Interviewer: The starting design is an antibody Fv against a bacterial Imm33-like domain-containing protein.

Target sequence: MQNAARTLPNARQKQTCDKYQLPQHPPEDMVAIALDTLQSSPIYGTRIALPENGTISWFIHCGEHSSESGFYQALHTCHLEDTLPEVVPYLFLPEGTKFIIDRAGYEDVWTDETE

Starting design: VH: EVQLVESGGGLVQPGGSLRLSCAASGFTLGWENMNWVRQAPGKGLEWVGEINFKPRDGTTHYAESVKGRFTISRDDSKNSLYLQMNSLKTEDTAVYYCARLNDLSVSASEEEMYKSPWGQGTTVTVSS VL: DIVMTQTPLSLSVTPGQPASISCKSSQSLPNILGKTSLNWVLQKPGQSPQRLIYEASNRASGVPDRFSGSGSGTDFTLKISRVEAEDVGVYYCMQSYKGVTFGQGTKLEIK

Folding the sequences together gives this model.
Amino acid sequence: MQNAARTLPNARQKQTCDKYQLPQHPPEDMVAIALDTLQSSPIYGTRIALPENGTISWFIHCGEHSSESGFYQALHTCHLEDTLPEVVPYLFLPEGTKFIIDRAGYEDVWTDETE
Amino acid sequence: EVQLVESGGGLVQPGGSLRLSCAASGFTLGWENMNWVRQAPGKGLEWVGEINFKPRDGTTHYAESVKGRFTISRDDSKNSLYLQMNSLKTEDTAVYYCARLNDLSVSASEEEMYKSPWGQGTTVTVSS
Amino acid sequence: DIVMTQTPLSLSVTPGQPASISCKSSQSLPNILGKTSLNWVLQKPGQSPQRLIYEASNRASGVPDRFSGSGSGTDFTLKISRVEAEDVGVYYCMQSYKGVTFGQGTKLEIK
């Protein structure tokens, strides 16, 4: 599958970064997503900081989190439009960003301070 | 090139302790879920435990047969994984491997994720 | 814990003939968007284990196409279409859905 647009944000992705006055940072080709949780609410996203050439920074789950090692699966980022379109506007937010959203308009976006 | 090298095995009496090490090269160990697996002489593979990568807590989980006796830890400055084994029993006699077994990797490409190496193993013998 | 049960535990095959190994899990391994966390691992004599199959049916890089995996739910199969001498060893199914657990292993020998 071609992921030709991943280096350029769409209008909603640009608007999201502008709203929070954050720089645009293209997502990797893959995200980590808890595919068993997609019917739950709210939707949580965390973009971790990775070493150079890291392959997955976005971690997405819905509802209750689990520490079990099989909780997250890798998914091609381009499949999010069909799989969990609600997160797509947030994908260009920079490393260190977290969000909580729901399907009814709730939105909380912030960044963590690092030491 | 990705490598895992286990060390620290040896002969120990029942009730004793031993610390195994696993040195990783070619990737940053702290960004991966890591596992210990053992194989008793003439037997199959048995999962011992895991440690989650550090951005996701570094939580540990253990097989019931070793809970309370074994502890997994890592040292990021040495890119190394450890297995502290206490109150050893003869049933713990095995070759011990460290391995990257989980489906998710934050430091490897999708293709490399499932080609993950095992180390060569280190032998622990628990005998009177 | 999810228990993985393999059959047969031992298999002796004439070179060039097919081989089939069955693996059953004690609970269903879901197929979520084409991803089922079921793996096949080979340990050749004197060697460390290596992954052959991931996501039930995908061959790891460098694995010959005579190896194929199939199955869903609780029932999984590894097939070797034409066994070669280099295929000798012990084959394990391994689930990676909730923790990691291995089947008992199937020893493949050349007749």

How does it sit?

Designer: Every structure and binding effect here is a prediction, presumably a sensible guess, but never a measurement. H: and L: mark the antibody's heavy and light chains, target residues have no prefix, and numbering is sequential along each chain.

In CDR-H3, H:Leu104 rests on Ala32 and Ala74, while H:Val106 touches Phe59 and pairs backbone to backbone with Thr55. CDR-H2 reaches Phe59, Ser67 and Tyr72, and CDR-H1 meets Pro51. The light chain lies against the helical residues Leu35, Asp36 and Thr83.

Interviewer: What does L:Gly99 to Ser, in CDR-L3, do?

Designer: Predicted binding is essentially unchanged. Glycine only grazes Ser69, and serine finds no lasting partner for its hydroxyl. The starting design remains the baseline, the design each step builds on and is compared with.

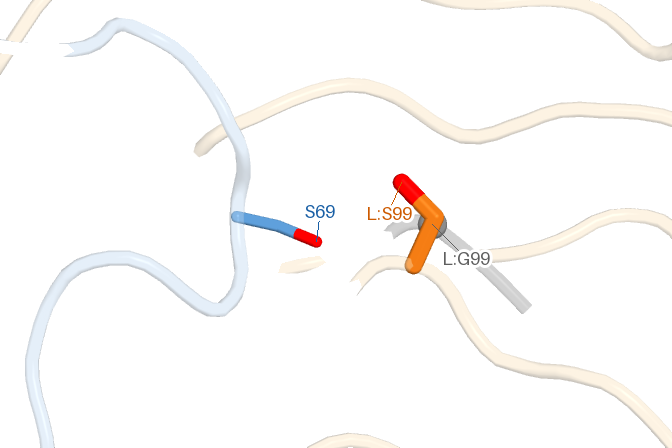
L:Gly99 to Ser near Ser69, with the old side chain gray, the new one orange and target residues blue. In every panel, a dashed line is a polar contact in that particular model; only those that persist from model to model count as bonds in the text.

Interviewer: And H:Phe53 to Tyr, in CDR-H2?

Designer: Computed binding goes down, so phenylalanine stays. Its ring lies against Phe59, whereas the tyrosine variant cannot be placed reliably. The added hydroxyl may be hard to accommodate in that nonpolar contact.

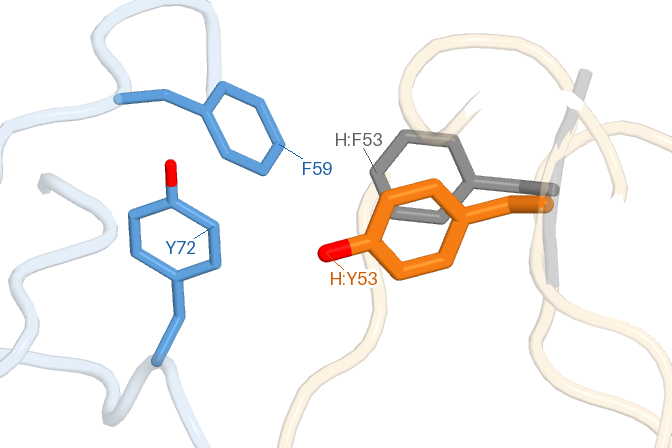
H:Phe53 to Tyr, with Phe59 and Tyr72.

Interviewer: What about H:Arg56 to Gln, in the same loop?

Designer: Predicted binding is greatly improved, and this becomes the baseline. Arginine leans on Tyr72. Glutamine keeps that contact, touches Ser67 and hydrogen-bonds to the backbone of Ser66 and Glu68. Its shorter, neutral side chain can both donate and accept hydrogen bonds, which probably suits this target loop.

The surroundings shift too. H:Phe53 and H:Leu104 now reach Tyr72, H:Pro55 trades Ile48 for Phe59, and L:Tyr97 loses its hydrogen bond to Asp36.

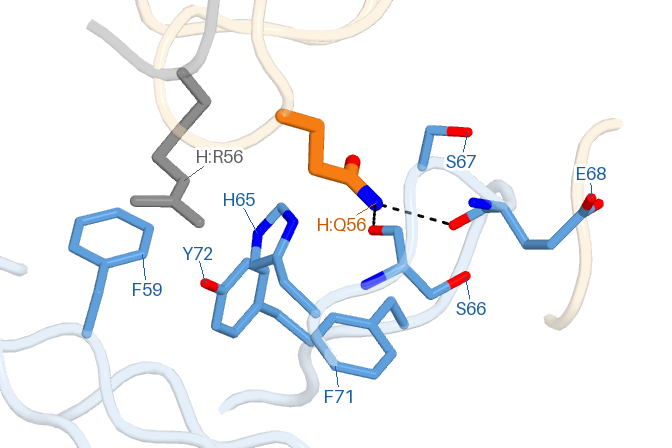
H:Arg56 to Gln, with Ser66, Ser67, Glu68 and Tyr72.

Interviewer: How does H:Leu104 to Phe fare in CDR-H3?

Designer: It is a poorer predicted binder, and leucine is retained. The ring keeps Ala32 and Ala74 and adds Ile56 and Gln73, but gives up Tyr72. A backbone hydrogen bond from L:Gly99 to Ser69 also disappears. Leucine's shape seems to matter more than a wider reach.

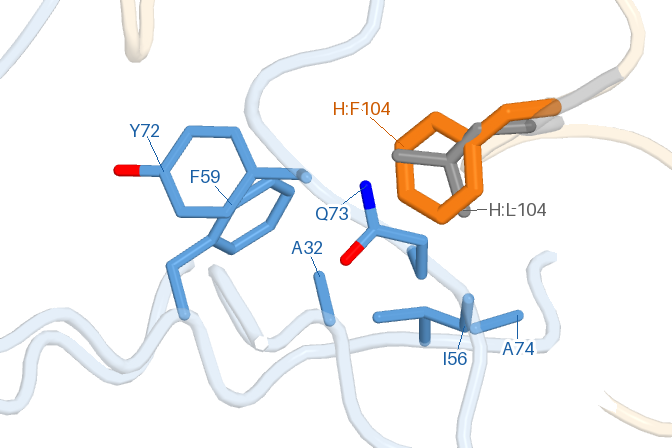
H:Leu104 to Phe, among Ala32, Ile56, Tyr72, Gln73 and Ala74.

Interviewer: What happens with H:Thr28 to Arg, in CDR-H1?

Designer: Predicted binding is reduced, so the replacement is dropped. Neither residue holds a stable contact with the target, and H:Val106 gains a backbone hydrogen bond to Thr55. The contacts do not explain the decline.

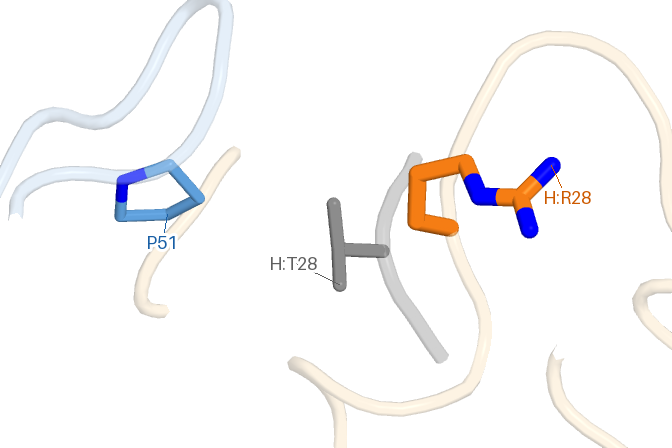
H:Thr28 to Arg, shown with Pro51.

Interviewer: And H:Val106 to Trp, in CDR-H3?

Designer: Computed binding goes down sharply, and valine stays. It nestles against Pro51 and Phe59 while its backbone pairs with Thr55. The tryptophan variant has no dependable placement. Plausibly the large indole cannot fit while the backbones remain close enough to pair.

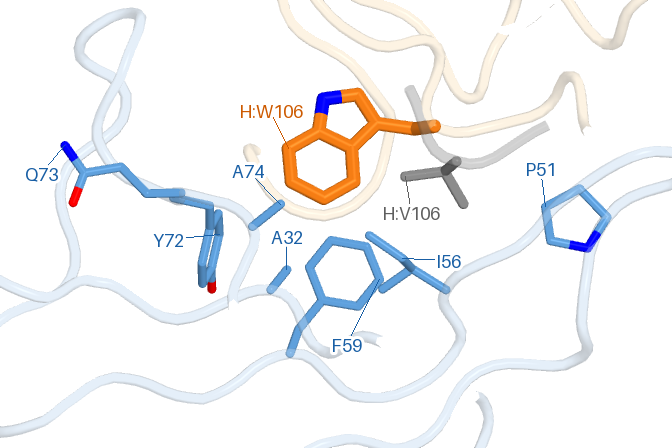
H:Val106 to Trp, among Pro51, Ile56, Phe59 and Tyr72.

Interviewer: Back in CDR-H2, what does H:Gln56 to Gly do?

Designer: It is predicted to weaken binding greatly, so glutamine is kept. How this variant sits is uncertain, but glycine has no side chain to bond with the Ser66 and Glu68 backbone or to cover Ser67 and Tyr72. It may also loosen the loop. Simply removing arginine therefore seems not to explain glutamine's advantage.

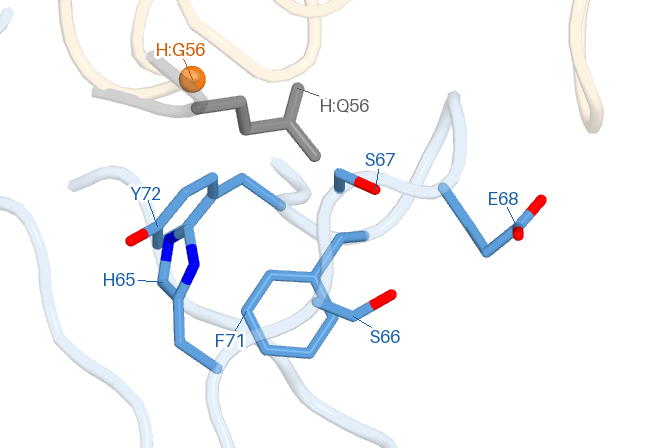
H:Gln56 to Gly, laid onto the earlier design's pose, with Ser66, Ser67, Glu68 and Tyr72.

Interviewer: What about L:Ile32 to Phe, in CDR-L1?

Designer: Predicted binding stays about the same, and the baseline stands. Isoleucine brushes Leu35 and Gln73, while phenylalanine settles more fully on Leu35. Hydrogen bonds also appear from H:His61 to the Ser67 backbone and from the H:Val106 backbone to Thr55, without evident benefit.

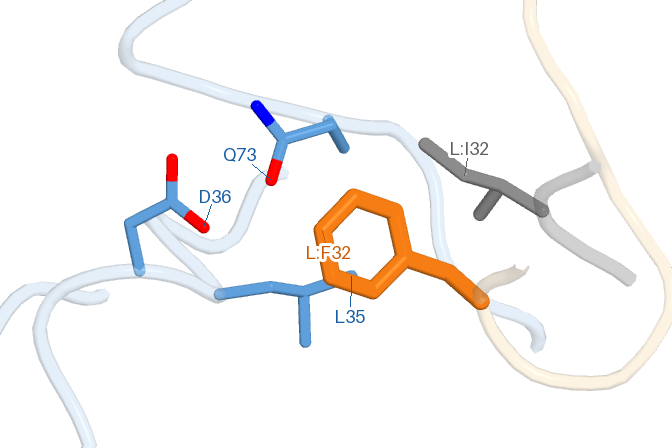
L:Ile32 to Phe, with Leu35, Asp36 and Gln73.

Interviewer: How does the step from H:Trp31 to Leu, in CDR-H1, turn out?

Designer: It gives a much poorer predicted binder, so tryptophan remains. The indole spans Ile48 and Pro51, but leucine reaches only Pro51. Although H:Pro55 picks up Ile48, H:Phe53 loses Tyr72 and H:Val106 loses Pro51. The broad ring may help seat the neighbouring heavy-chain loops as well as its own.

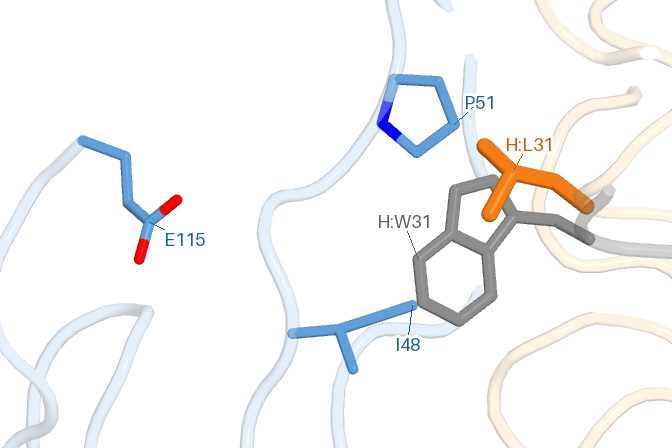
H:Trp31 to Leu, with Ile48, Pro51 and Glu115.

Interviewer: And H:Ser107 to Phe, in CDR-H3?

Designer: Predicted binding is reduced, and serine stays. Serine skims the loop from Pro51 to Gly54, while phenylalanine presses on Pro51 and Gly54. H:Val106 gains a backbone hydrogen bond to Thr55 but loses Phe59, and L:Leu33 loses Leu75. The ring may make its contacts at the expense of more useful packing elsewhere.

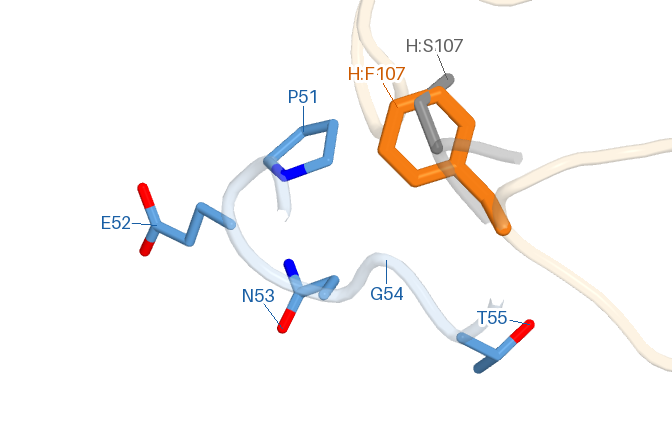
H:Ser107 to Phe, beside the target loop from Pro51 to Thr55.

Interviewer: What does H:Val106 to His do?

Designer: It is predicted to weaken binding severely and is not carried forward. Valine's fit against Pro51, Phe59 and the Thr55 backbone gives way to an uncertain arrangement. Histidine is smaller and more polar than tryptophan, so together they suggest a site suited to a compact, nonpolar side chain.

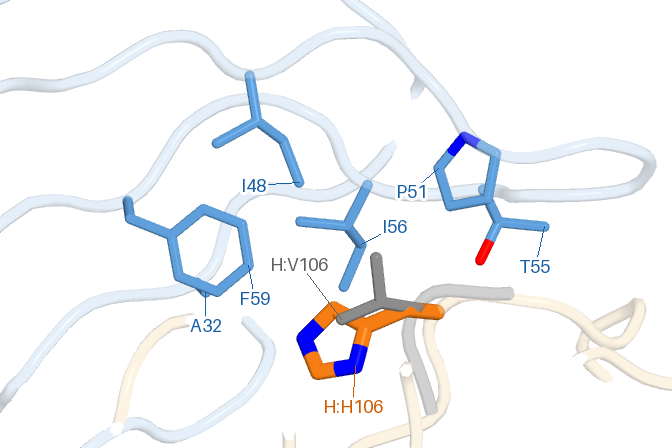
H:Val106 to His, among Pro51, Thr55, Ile56 and Phe59.

Interviewer: What about L:Leu33 to Tyr, in CDR-L1?

Designer: Computed binding goes up, and tyrosine joins H:Gln56 in the baseline. It preserves leucine's contact with Leu75, lies against His79 and hydrogen-bonds to Thr83. A ring tipped with a hydroxyl seems well matched to this partly polar helical patch. Elsewhere, L:Lys35 gains a hydrogen bond to His76, as does the H:Val106 backbone to Thr55.

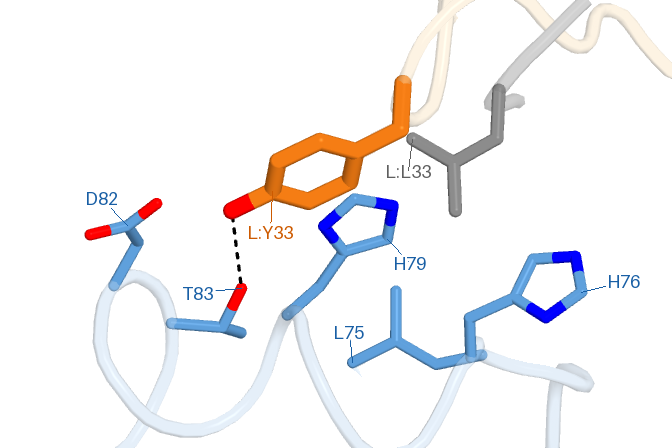
L:Leu33 to Tyr, with Leu75, His76, His79 and Thr83.

Interviewer: How does H:Ser109 to Thr fare in CDR-H3?

Designer: Computed binding is about level, so serine is retained. Both residues merely brush Thr55, leaving the extra methyl group little apparent role. H:Val106 loses a contact with Ile56 at no clear cost.

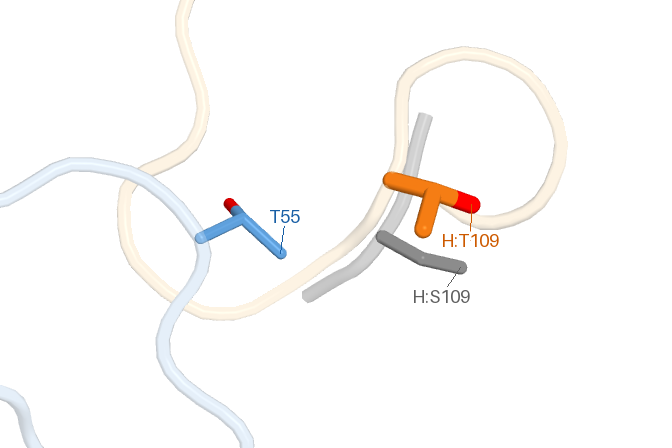
H:Ser109 to Thr, near Thr55.

Interviewer: And H:Leu104 to Glu?

Designer: Predicted binding is greatly reduced, and leucine stays. No trustworthy placement emerges for the variant. Leucine's partners, Ala32, Tyr72 and Ala74, form a largely nonpolar surface, where a carboxylate would probably shed water with no countercharge to compensate.

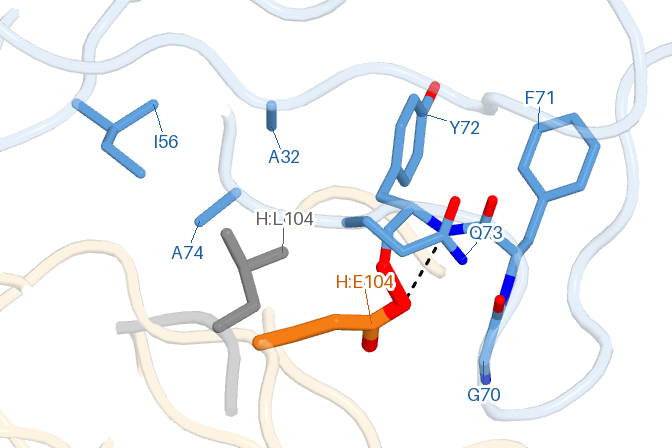
H:Leu104 to Glu, among Ala32, Ile56, Tyr72 and Ala74.

Interviewer: What happens with L:Gly99 to Gln?

Designer: Predicted binding is roughly unchanged, so glycine remains. It lightly touches Ser69 and Gly70, and glutamine only grazes Ser69. H:His61 loses its contact with Glu68, and L:Lys35 its hydrogen bond to His76. As with serine, a polar side chain seems to find little to hold here.

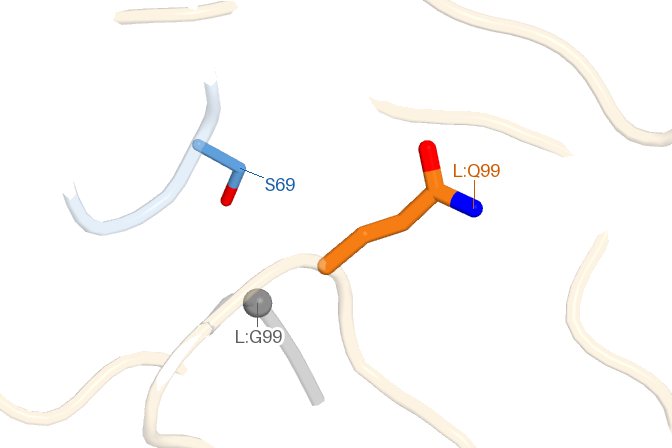
L:Gly99 to Gln, near Ser69.

Interviewer: And L:Lys35 to Gln, in CDR-L1?

Designer: Computed binding hardly moves, and the baseline keeps lysine. Its hydrogen bond to His76 gives way to a glancing contact with Ala74, and H:Val106 loses Ile56. That hydrogen bond appears dispensable, perhaps because water can substitute for it.

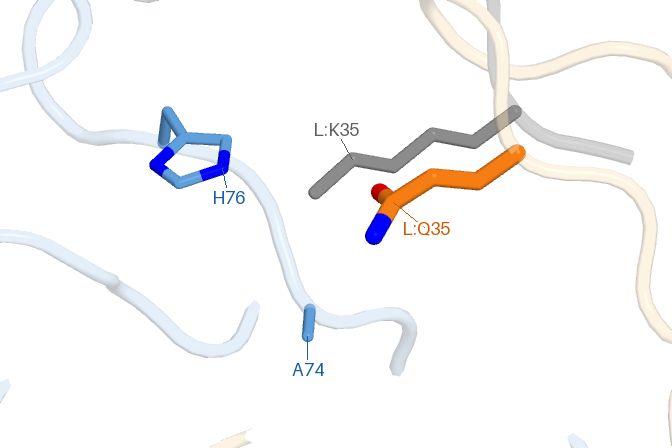
L:Lys35 to Gln, with Ala74 and His76.

Interviewer: Which design comes out best overall?

Designer: The one carrying H:Arg56 to Gln and L:Leu33 to Tyr. It is a far better predicted binder than the start, with a confidently modelled interface.

Final design: VH: EVQLVESGGGLVQPGGSLRLSCAASGFTLGWENMNWVRQAPGKGLEWVGEINFKPQDGTTHYAESVKGRFTISRDDSKNSLYLQMNSLKTEDTAVYYCARLNDLSVSASEEEMYKSPWGQGTTVTVSS VL: DIVMTQTPLSLSVTPGQPASISCKSSQSLPNIYGKTSLNWVLQKPGQSPQRLIYEASNRASGVPDRFSGSGSGTDFTLKISRVEAEDVGVYYCMQSYKGVTFGQGTKLEIK

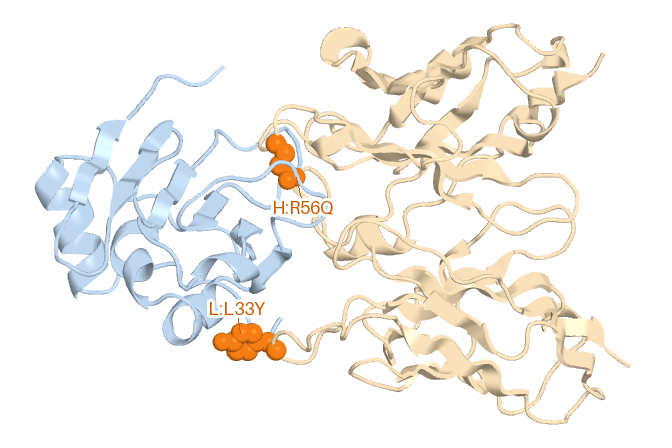
The whole final complex, with the target pale blue, the binder pale orange and the side chains of H:Gln56 and L:Tyr33 as orange spheres.

Interviewer: What does this target want from a binder?

Designer: The predictions favor a closely fitted nonpolar core. That means a broad ring at H:Trp31 over Ile48 and Pro51, a ring without a hydroxyl at H:Phe53 against Phe59 and Tyr72, and an aliphatic H:Leu104 on Ala32, Tyr72 and Ala74. A compact H:Val106 completes it, with its backbone paired to Thr55.

Around that core, they favor side chains that both pack and hydrogen-bond: the amide of H:Gln56 at Tyr72 and the Ser66 and Glu68 backbone, and the phenol of L:Tyr33 at Leu75, His79 and Thr83. The replacements at L:Ile32, L:Lys35, L:Gly99 and H:Ser109 make little computed difference.

The predictions argue against rings at H:Leu104, H:Val106 or H:Ser107, a negative charge at H:Leu104, arginine at H:Thr28, and cutting back the side chains of H:Trp31 or H:Gln56.